The binder covers the edge of a strand near the start of its target, a demethylase, along with the following loop and one face of a neighboring helix.

Target sequence, possibly a single domain: MILTFTTTKPGSLVIVANMEEVSKRLDRFAICDHCRQESGMGYYIAILRLWYCKECYEEWSRIATIRFRGDIPTEERNYREMIDRLKPK

Starting 93-residue minibinder: SPLENNARELMLILADLLPKIEQQKAIVDFLEKSQGKSKEEFAKELENFLKEQGVDTSWMRFTFDDEISDEEANEIIKLLKERMKEYIKEQQQ

Predicted starting complex, target first:
């Protein structure tokens, strides 16, 4: 499984990965947490602790530049915990 | 700022991948030489640099979101370099 560390315009911490492989590793369905549709690629939004599809991620990212920045330490913790769960053992 | 947040998180990821001081000094030099490159050039060259340092890159990729301009990417790289320099100094104290 390949984890993509994406540098984002709003500065949000995001991991991109194949959703089928994520679903197997995390024992979950390969669906978008926002729209509930099946998704090929997943975007883990660390501040939310949610996996979005590309379309939902792009809409969220656009809005995120307008909203206040969340709790940075919490976002960092969520980000590192997910990397640790998904990286090779 | 968003650019500073990106730089801080990239620094932390890279420090975990490159635990030796010599590797960290080497990436500072790499980042200095990376000024003025496109987002795509930097991403490819960063992967190659990590491989040369002995890092297994088969499970990871680094990208810039499409909305980040080359100018913004270069600012992030500059900030990343400065934060890595600070990180190295803190470890040597």

The binder pairs its own strand with the target's and lays its first helix alongside. All structures and binding outcomes here come from computation, not experiment. Each step mutates the reference, the best design so far. Residues belong to the binder unless marked as the target's.

## Step 1

What do L12F and F62P do to the starting design? The variant greatly underperforms it in silico, with no reliable bound arrangement. L12 only grazes target R80, whereas F62 rests on target F5. Proline removes that ring and may distort the binder's strand.

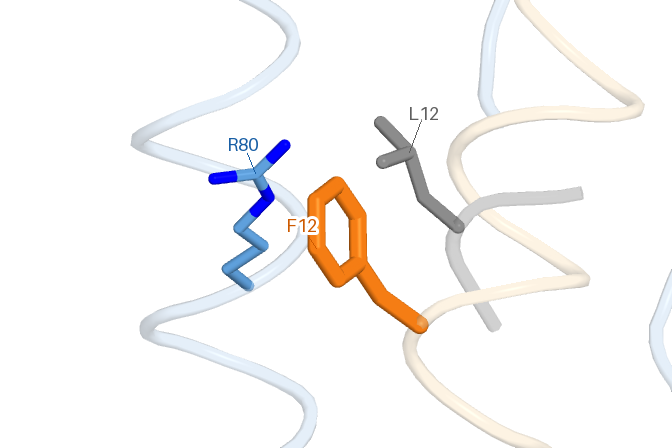
L12F beside target R80, with the old side chain gray, the new one orange and target residues blue. These views use one predicted model apiece and draw its polar contacts as dashes; some don't hold up in repeat predictions, and the text doesn't count them.

## Step 2

How do N6H, R8K and F64Y fare? They underperform the reference by far in silico. K8 keeps the salt bridge to target E76, but H6 loses asparagine's hydrogen bond to the target T8 backbone, and Y64 loosens against target T7. A poorer fit at the strand's end is a plausible cause.

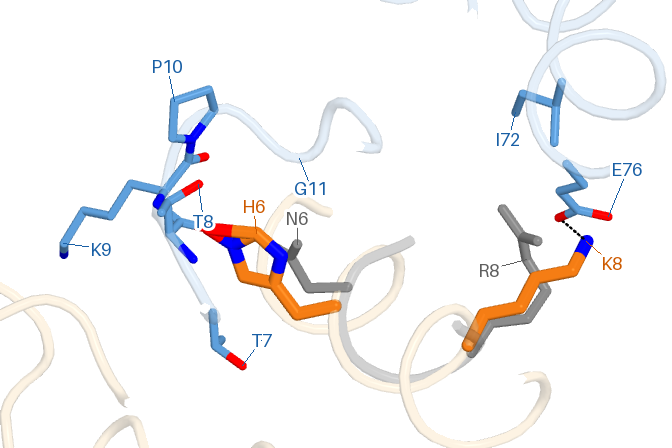
N6H and R8K with target T7, T8 and E76.

## Step 3

What follows from N6R, L10Q and R61Y? In silico they underperform badly, and no dependable complex emerges. N6 and R61 both hydrogen-bond to the target backbone in the reference, and their replacements may fit poorly there.

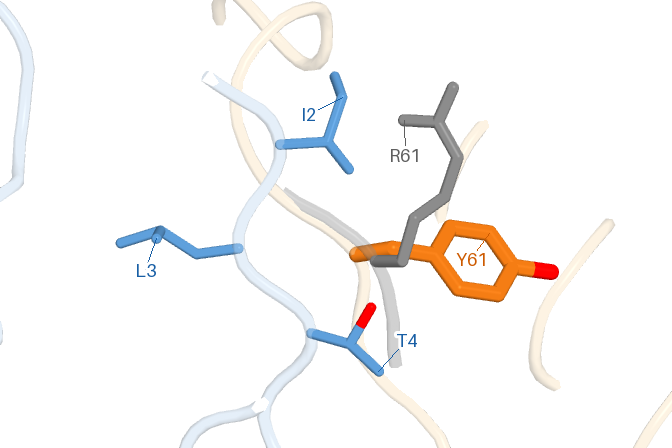
R61Y with target I2, L3 and T4.

## Step 4

How about L12D with T63F? The pair heavily underperforms in silico, leaving the binder's placement uncertain. T63 sits in the paired strand and hydrogen-bonds to target T6. Phenylalanine has no hydroxyl to offer, which may contribute.

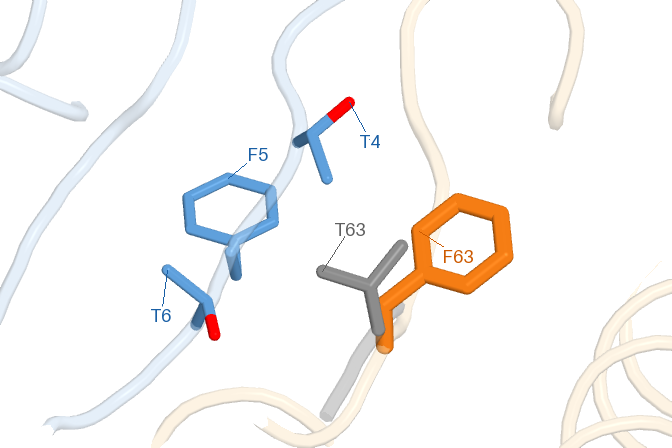
T63F with target T4, F5 and T6.

## Step 5

Where do L12E, W59M and E67W lead? They underperform severely in silico, without a convincing complex. The loop residue W59 lies against target L3, F5, K87 and P88, a broad patch that slender methionine probably covers less well.

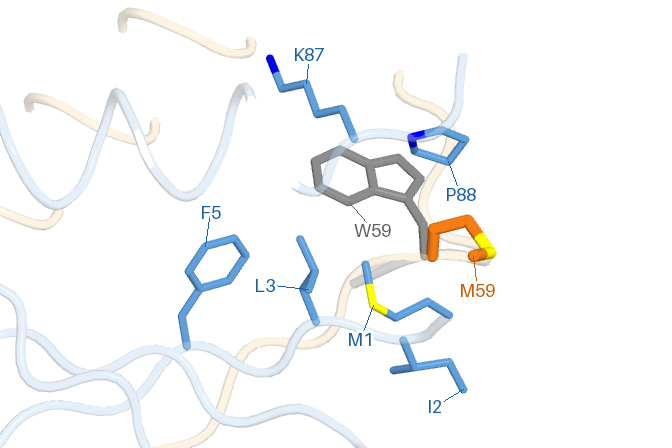
W59M with target L3, F5, K87 and P88.

## Step 6

What comes of E9L, R61E and F62K? This set underperforms by a wide margin in silico and cannot be placed reliably. E9L removes a charge close to the like-charged target E76, but F62K puts one where a ring meets the nonpolar target F5, possibly outweighing any benefit.

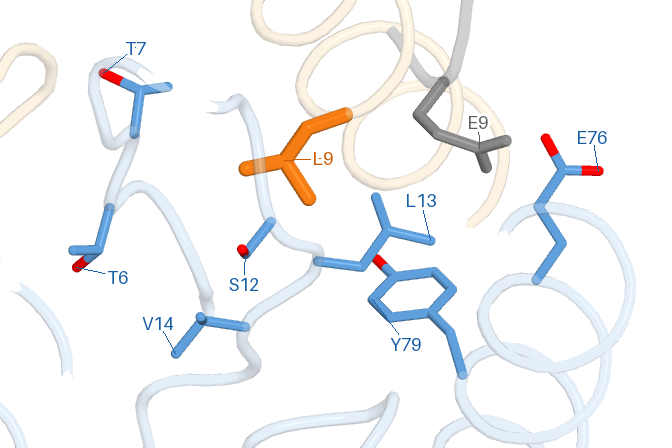
E9L with target L13, E76 and Y79.

## Step 7

How do S58N and F64M compare? They underperform in silico. Position 58 skims target I2 either way, but M64 gives up the ring's contact with target T7, and I68 loses target T8. The strand mutation seems the likelier cause.

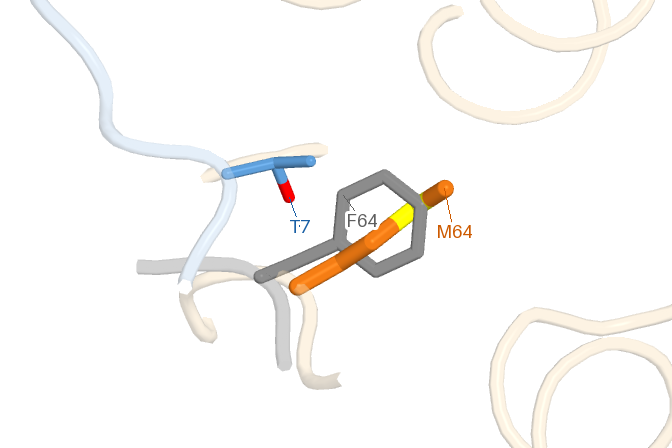
F64M with target T7.

## Step 8

What happens with E9F, M60I and M84F? They outperform in silico and become the reference. In the first helix, F9 keeps contact with target L13 and E76, adds target E75, and removes the negative charge beside that acidic pair. Nearby, R8 gains target I72 and L12 gains target Y79, though W59 loses target F5.

I60 touches target F5 as methionine does, and F84 has no lasting target contact. Trading repulsion for nonpolar packing at position 9 is thus an attractive explanation, though no variant isolates it.

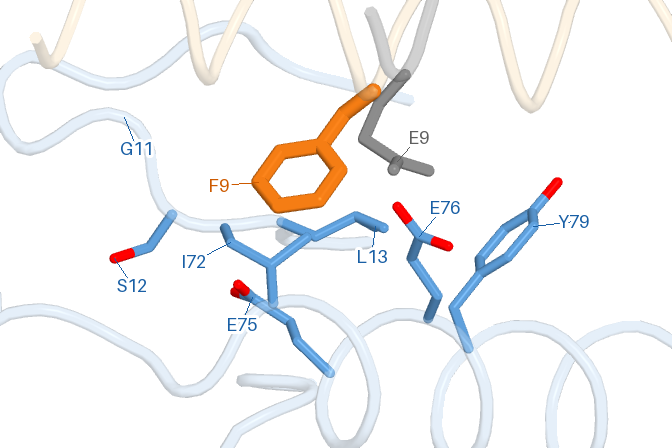
E9F with target L13, E75 and E76.

## Step 9

What is the effect of I60P, R61M and F62M? The design greatly underperforms the new reference in silico, with no trustworthy placement. I60 and F62 both meet target F5, while R61 pairs with the backbone of target L3 and F5. Proline may bend this stretch out of alignment.

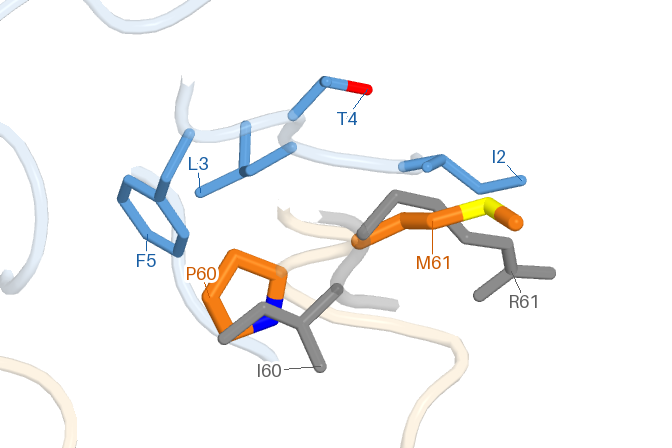
R61M and I60P, laid onto the earlier design's pose, with target I2, L3, T4 and F5.

## Step 10

How do F9Y, L12K and D16H turn out? In silico, they underperform markedly. Y9 gains a hydrogen bond to target R67, and K12 forms a salt bridge to target E76 as R8 loses its own. Gone too are leucine's packing against target Y79 and R80 and the D16 salt bridge to target R80. The new polar contacts apparently cannot compensate.

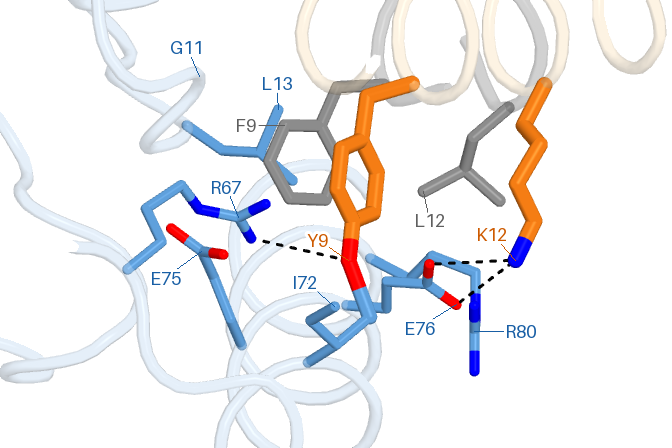
F9Y and L12K with target R67, E76 and R80.

## Step 11

What about I21L and E32K? The pair outperforms in silico and is carried forward. Both sit in the second helix, with no persistent target contact before or after, so the contacts do not explain the gain.

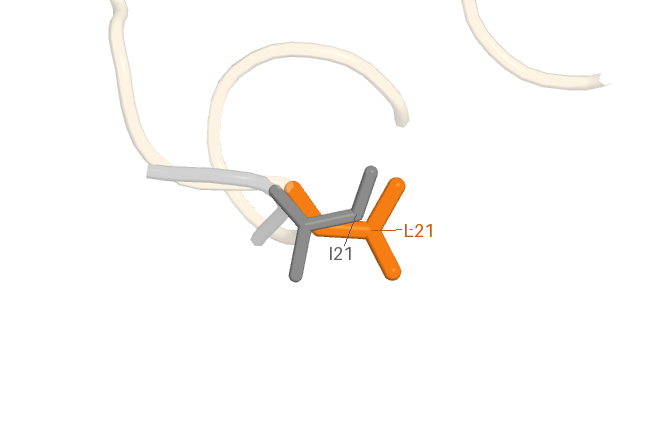
I21L, with no target residue close enough to draw.

## Step 12

Where do D16S and I76L leave the design? It underperforms in silico. L76, in the fourth helix, settles against target T7, which isoleucine only brushes. Neutral serine, however, drops the salt bridge to target R80, and that probably costs more.

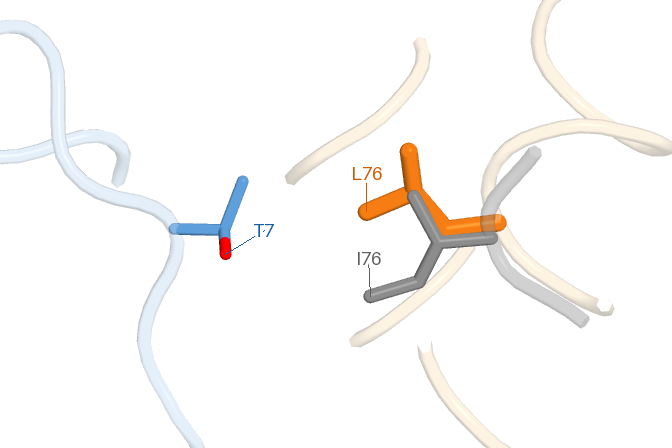
I76L with target T7.

## Step 13

How do I13A, I27L and N74Q perform? They outperform in silico, and all three join the reference. A13 keeps target F5 but lets go of target Y79, while F9 and L10 now reach target F5 and N5 reaches target I72. I60 loses target F5. The smaller side chain may let the first helix sit closer, although L27 and Q74, both off the interface, could also contribute.

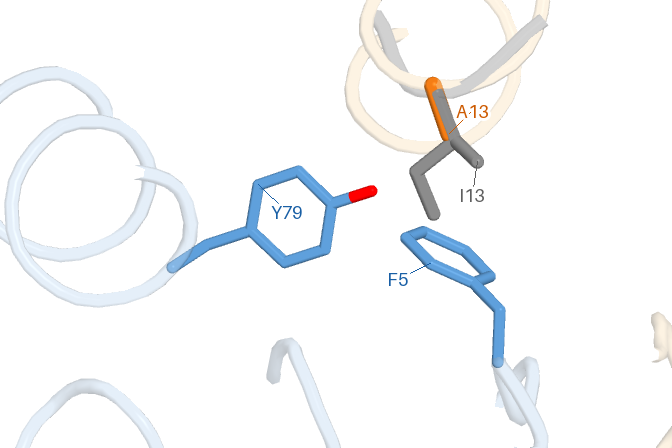
I13A with target F5 and Y79.

## Step 14

What results from L10N, R61V and E67Q? They underperform drastically in silico, and the binding mode is unresolved. L10 now lies on target F5 and T7, where polar asparagine is probably a poor substitute. Valine also lacks arginine's reach across target I2 and T4.

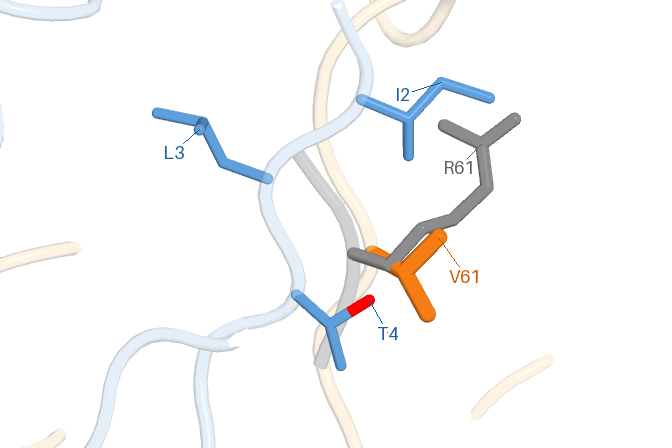
R61V with target I2, L3 and T4.

## Step 15

How does the design take F9H, F62Y and T63H? It underperforms by far in silico, yielding no credible complex. Both phenylalanines touch target F5 in the reference, and more polar rings may suit that greasy spot less well.

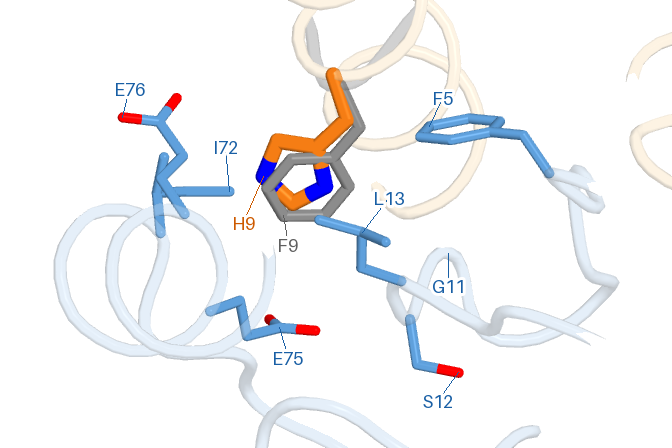
F9H, laid onto the earlier design's pose, with target F5, L13, I72 and E76.

## Step 16

What do F9Y, L10F and S58N bring? The trio strongly underperforms in silico. Y9 hydrogen-bonds to the target V14 backbone and meets target Y79, but leaves target I72, E75 and E76. F10 keeps leucine's partners, while L12 loses target R80. The extra bulk may shift the first helix.

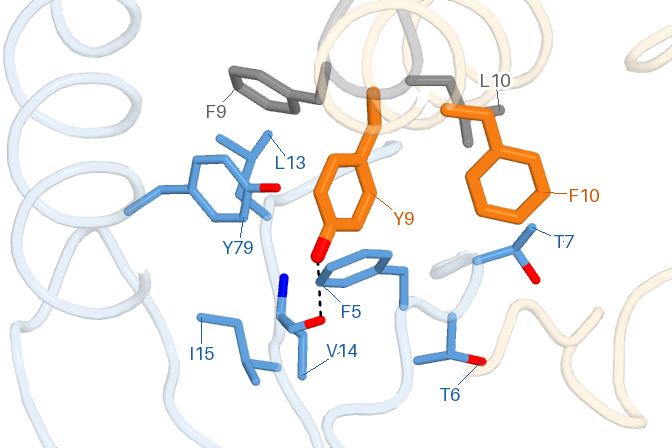
F9Y and L10F with target F5, L13, V14 and Y79.

## Step 17

How do P2L and R61E measure up? They fall far short of the reference in silico. E61 preserves the strand pairing and adds a hydrogen bond to target T4. But L2 barely reaches target P10, where proline rests, and N5 loses target G11 and I72, suggesting trouble at the binder's N-terminus.

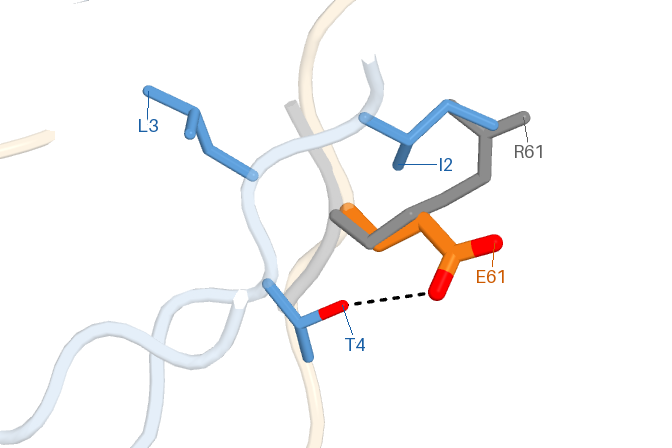
R61E with target I2, L3 and T4.

## Step 18

What changes with N5M, T63Y and I68H? The variant underperforms steeply in silico. M5 retains asparagine's partners, but Y63 loses the backbone pairing with target T7, and H68 loses target T8. A large ring at position 63 may pry the strands apart.

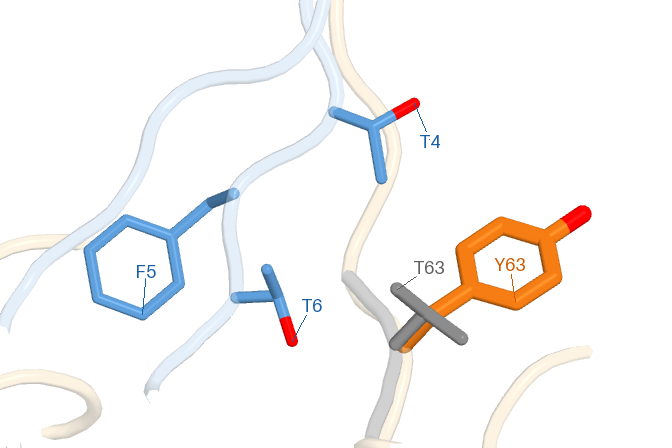
T63Y with target T4, F5 and T6.

## Step 19

What do N6Y and A13P produce? In silico they greatly underperform. Y6 spreads over target T7, T8 and K9 but lacks asparagine's hydrogen bond, and P2 and N5 lose their packing. P13 still touches target F5, though proline may kink the helix.

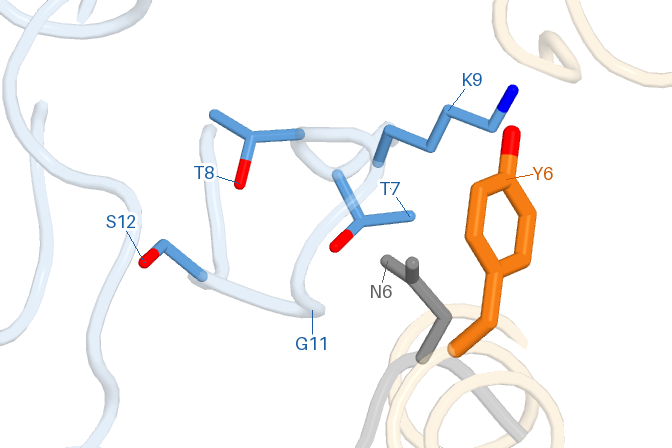
N6Y with target T7, T8 and K9.

## The resulting design

Which design leads overall? The one from step 13, which far outperforms the start in silico and has a confidently predicted interface. It carries E9F, I13A, I21L, I27L, E32K, M60I, N74Q and M84F.

Its sequence: SPLENNARFLMLALADLLPKLEQQKALVDFLKKSQGKSKEEFAKELENFLKEQGVDTSWIRFTFDDEISDEEAQEIIKLLKERFKEYIKEQQQ

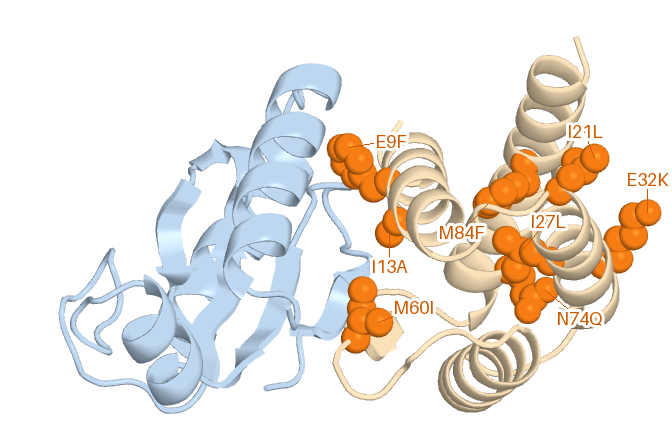
The final complex, target pale blue and binder pale orange, with side chains that differ from the start as orange spheres.

## What the target wants

What do the predictions favor? First, backbone pairing from binder positions 59, 61, 63 and 65 to target L3, F5 and T7, supported by aromatic W59, F62 and F64 and a compact T63. Second, a helix that presents F9, L10 and a small A13 to target F5, with L12 against the target's helix. Polar contacts frame this core: N6 bonds to the target T8 backbone, and D16 pairs with target R80.

The predictions disfavor proline in the strand or first helix, bulky replacements at 6 and 63, more polar side chains at 9, 10, 12 and 62, and losing the acid at 16. Because the mutations always come in groups, each preference remains an inference.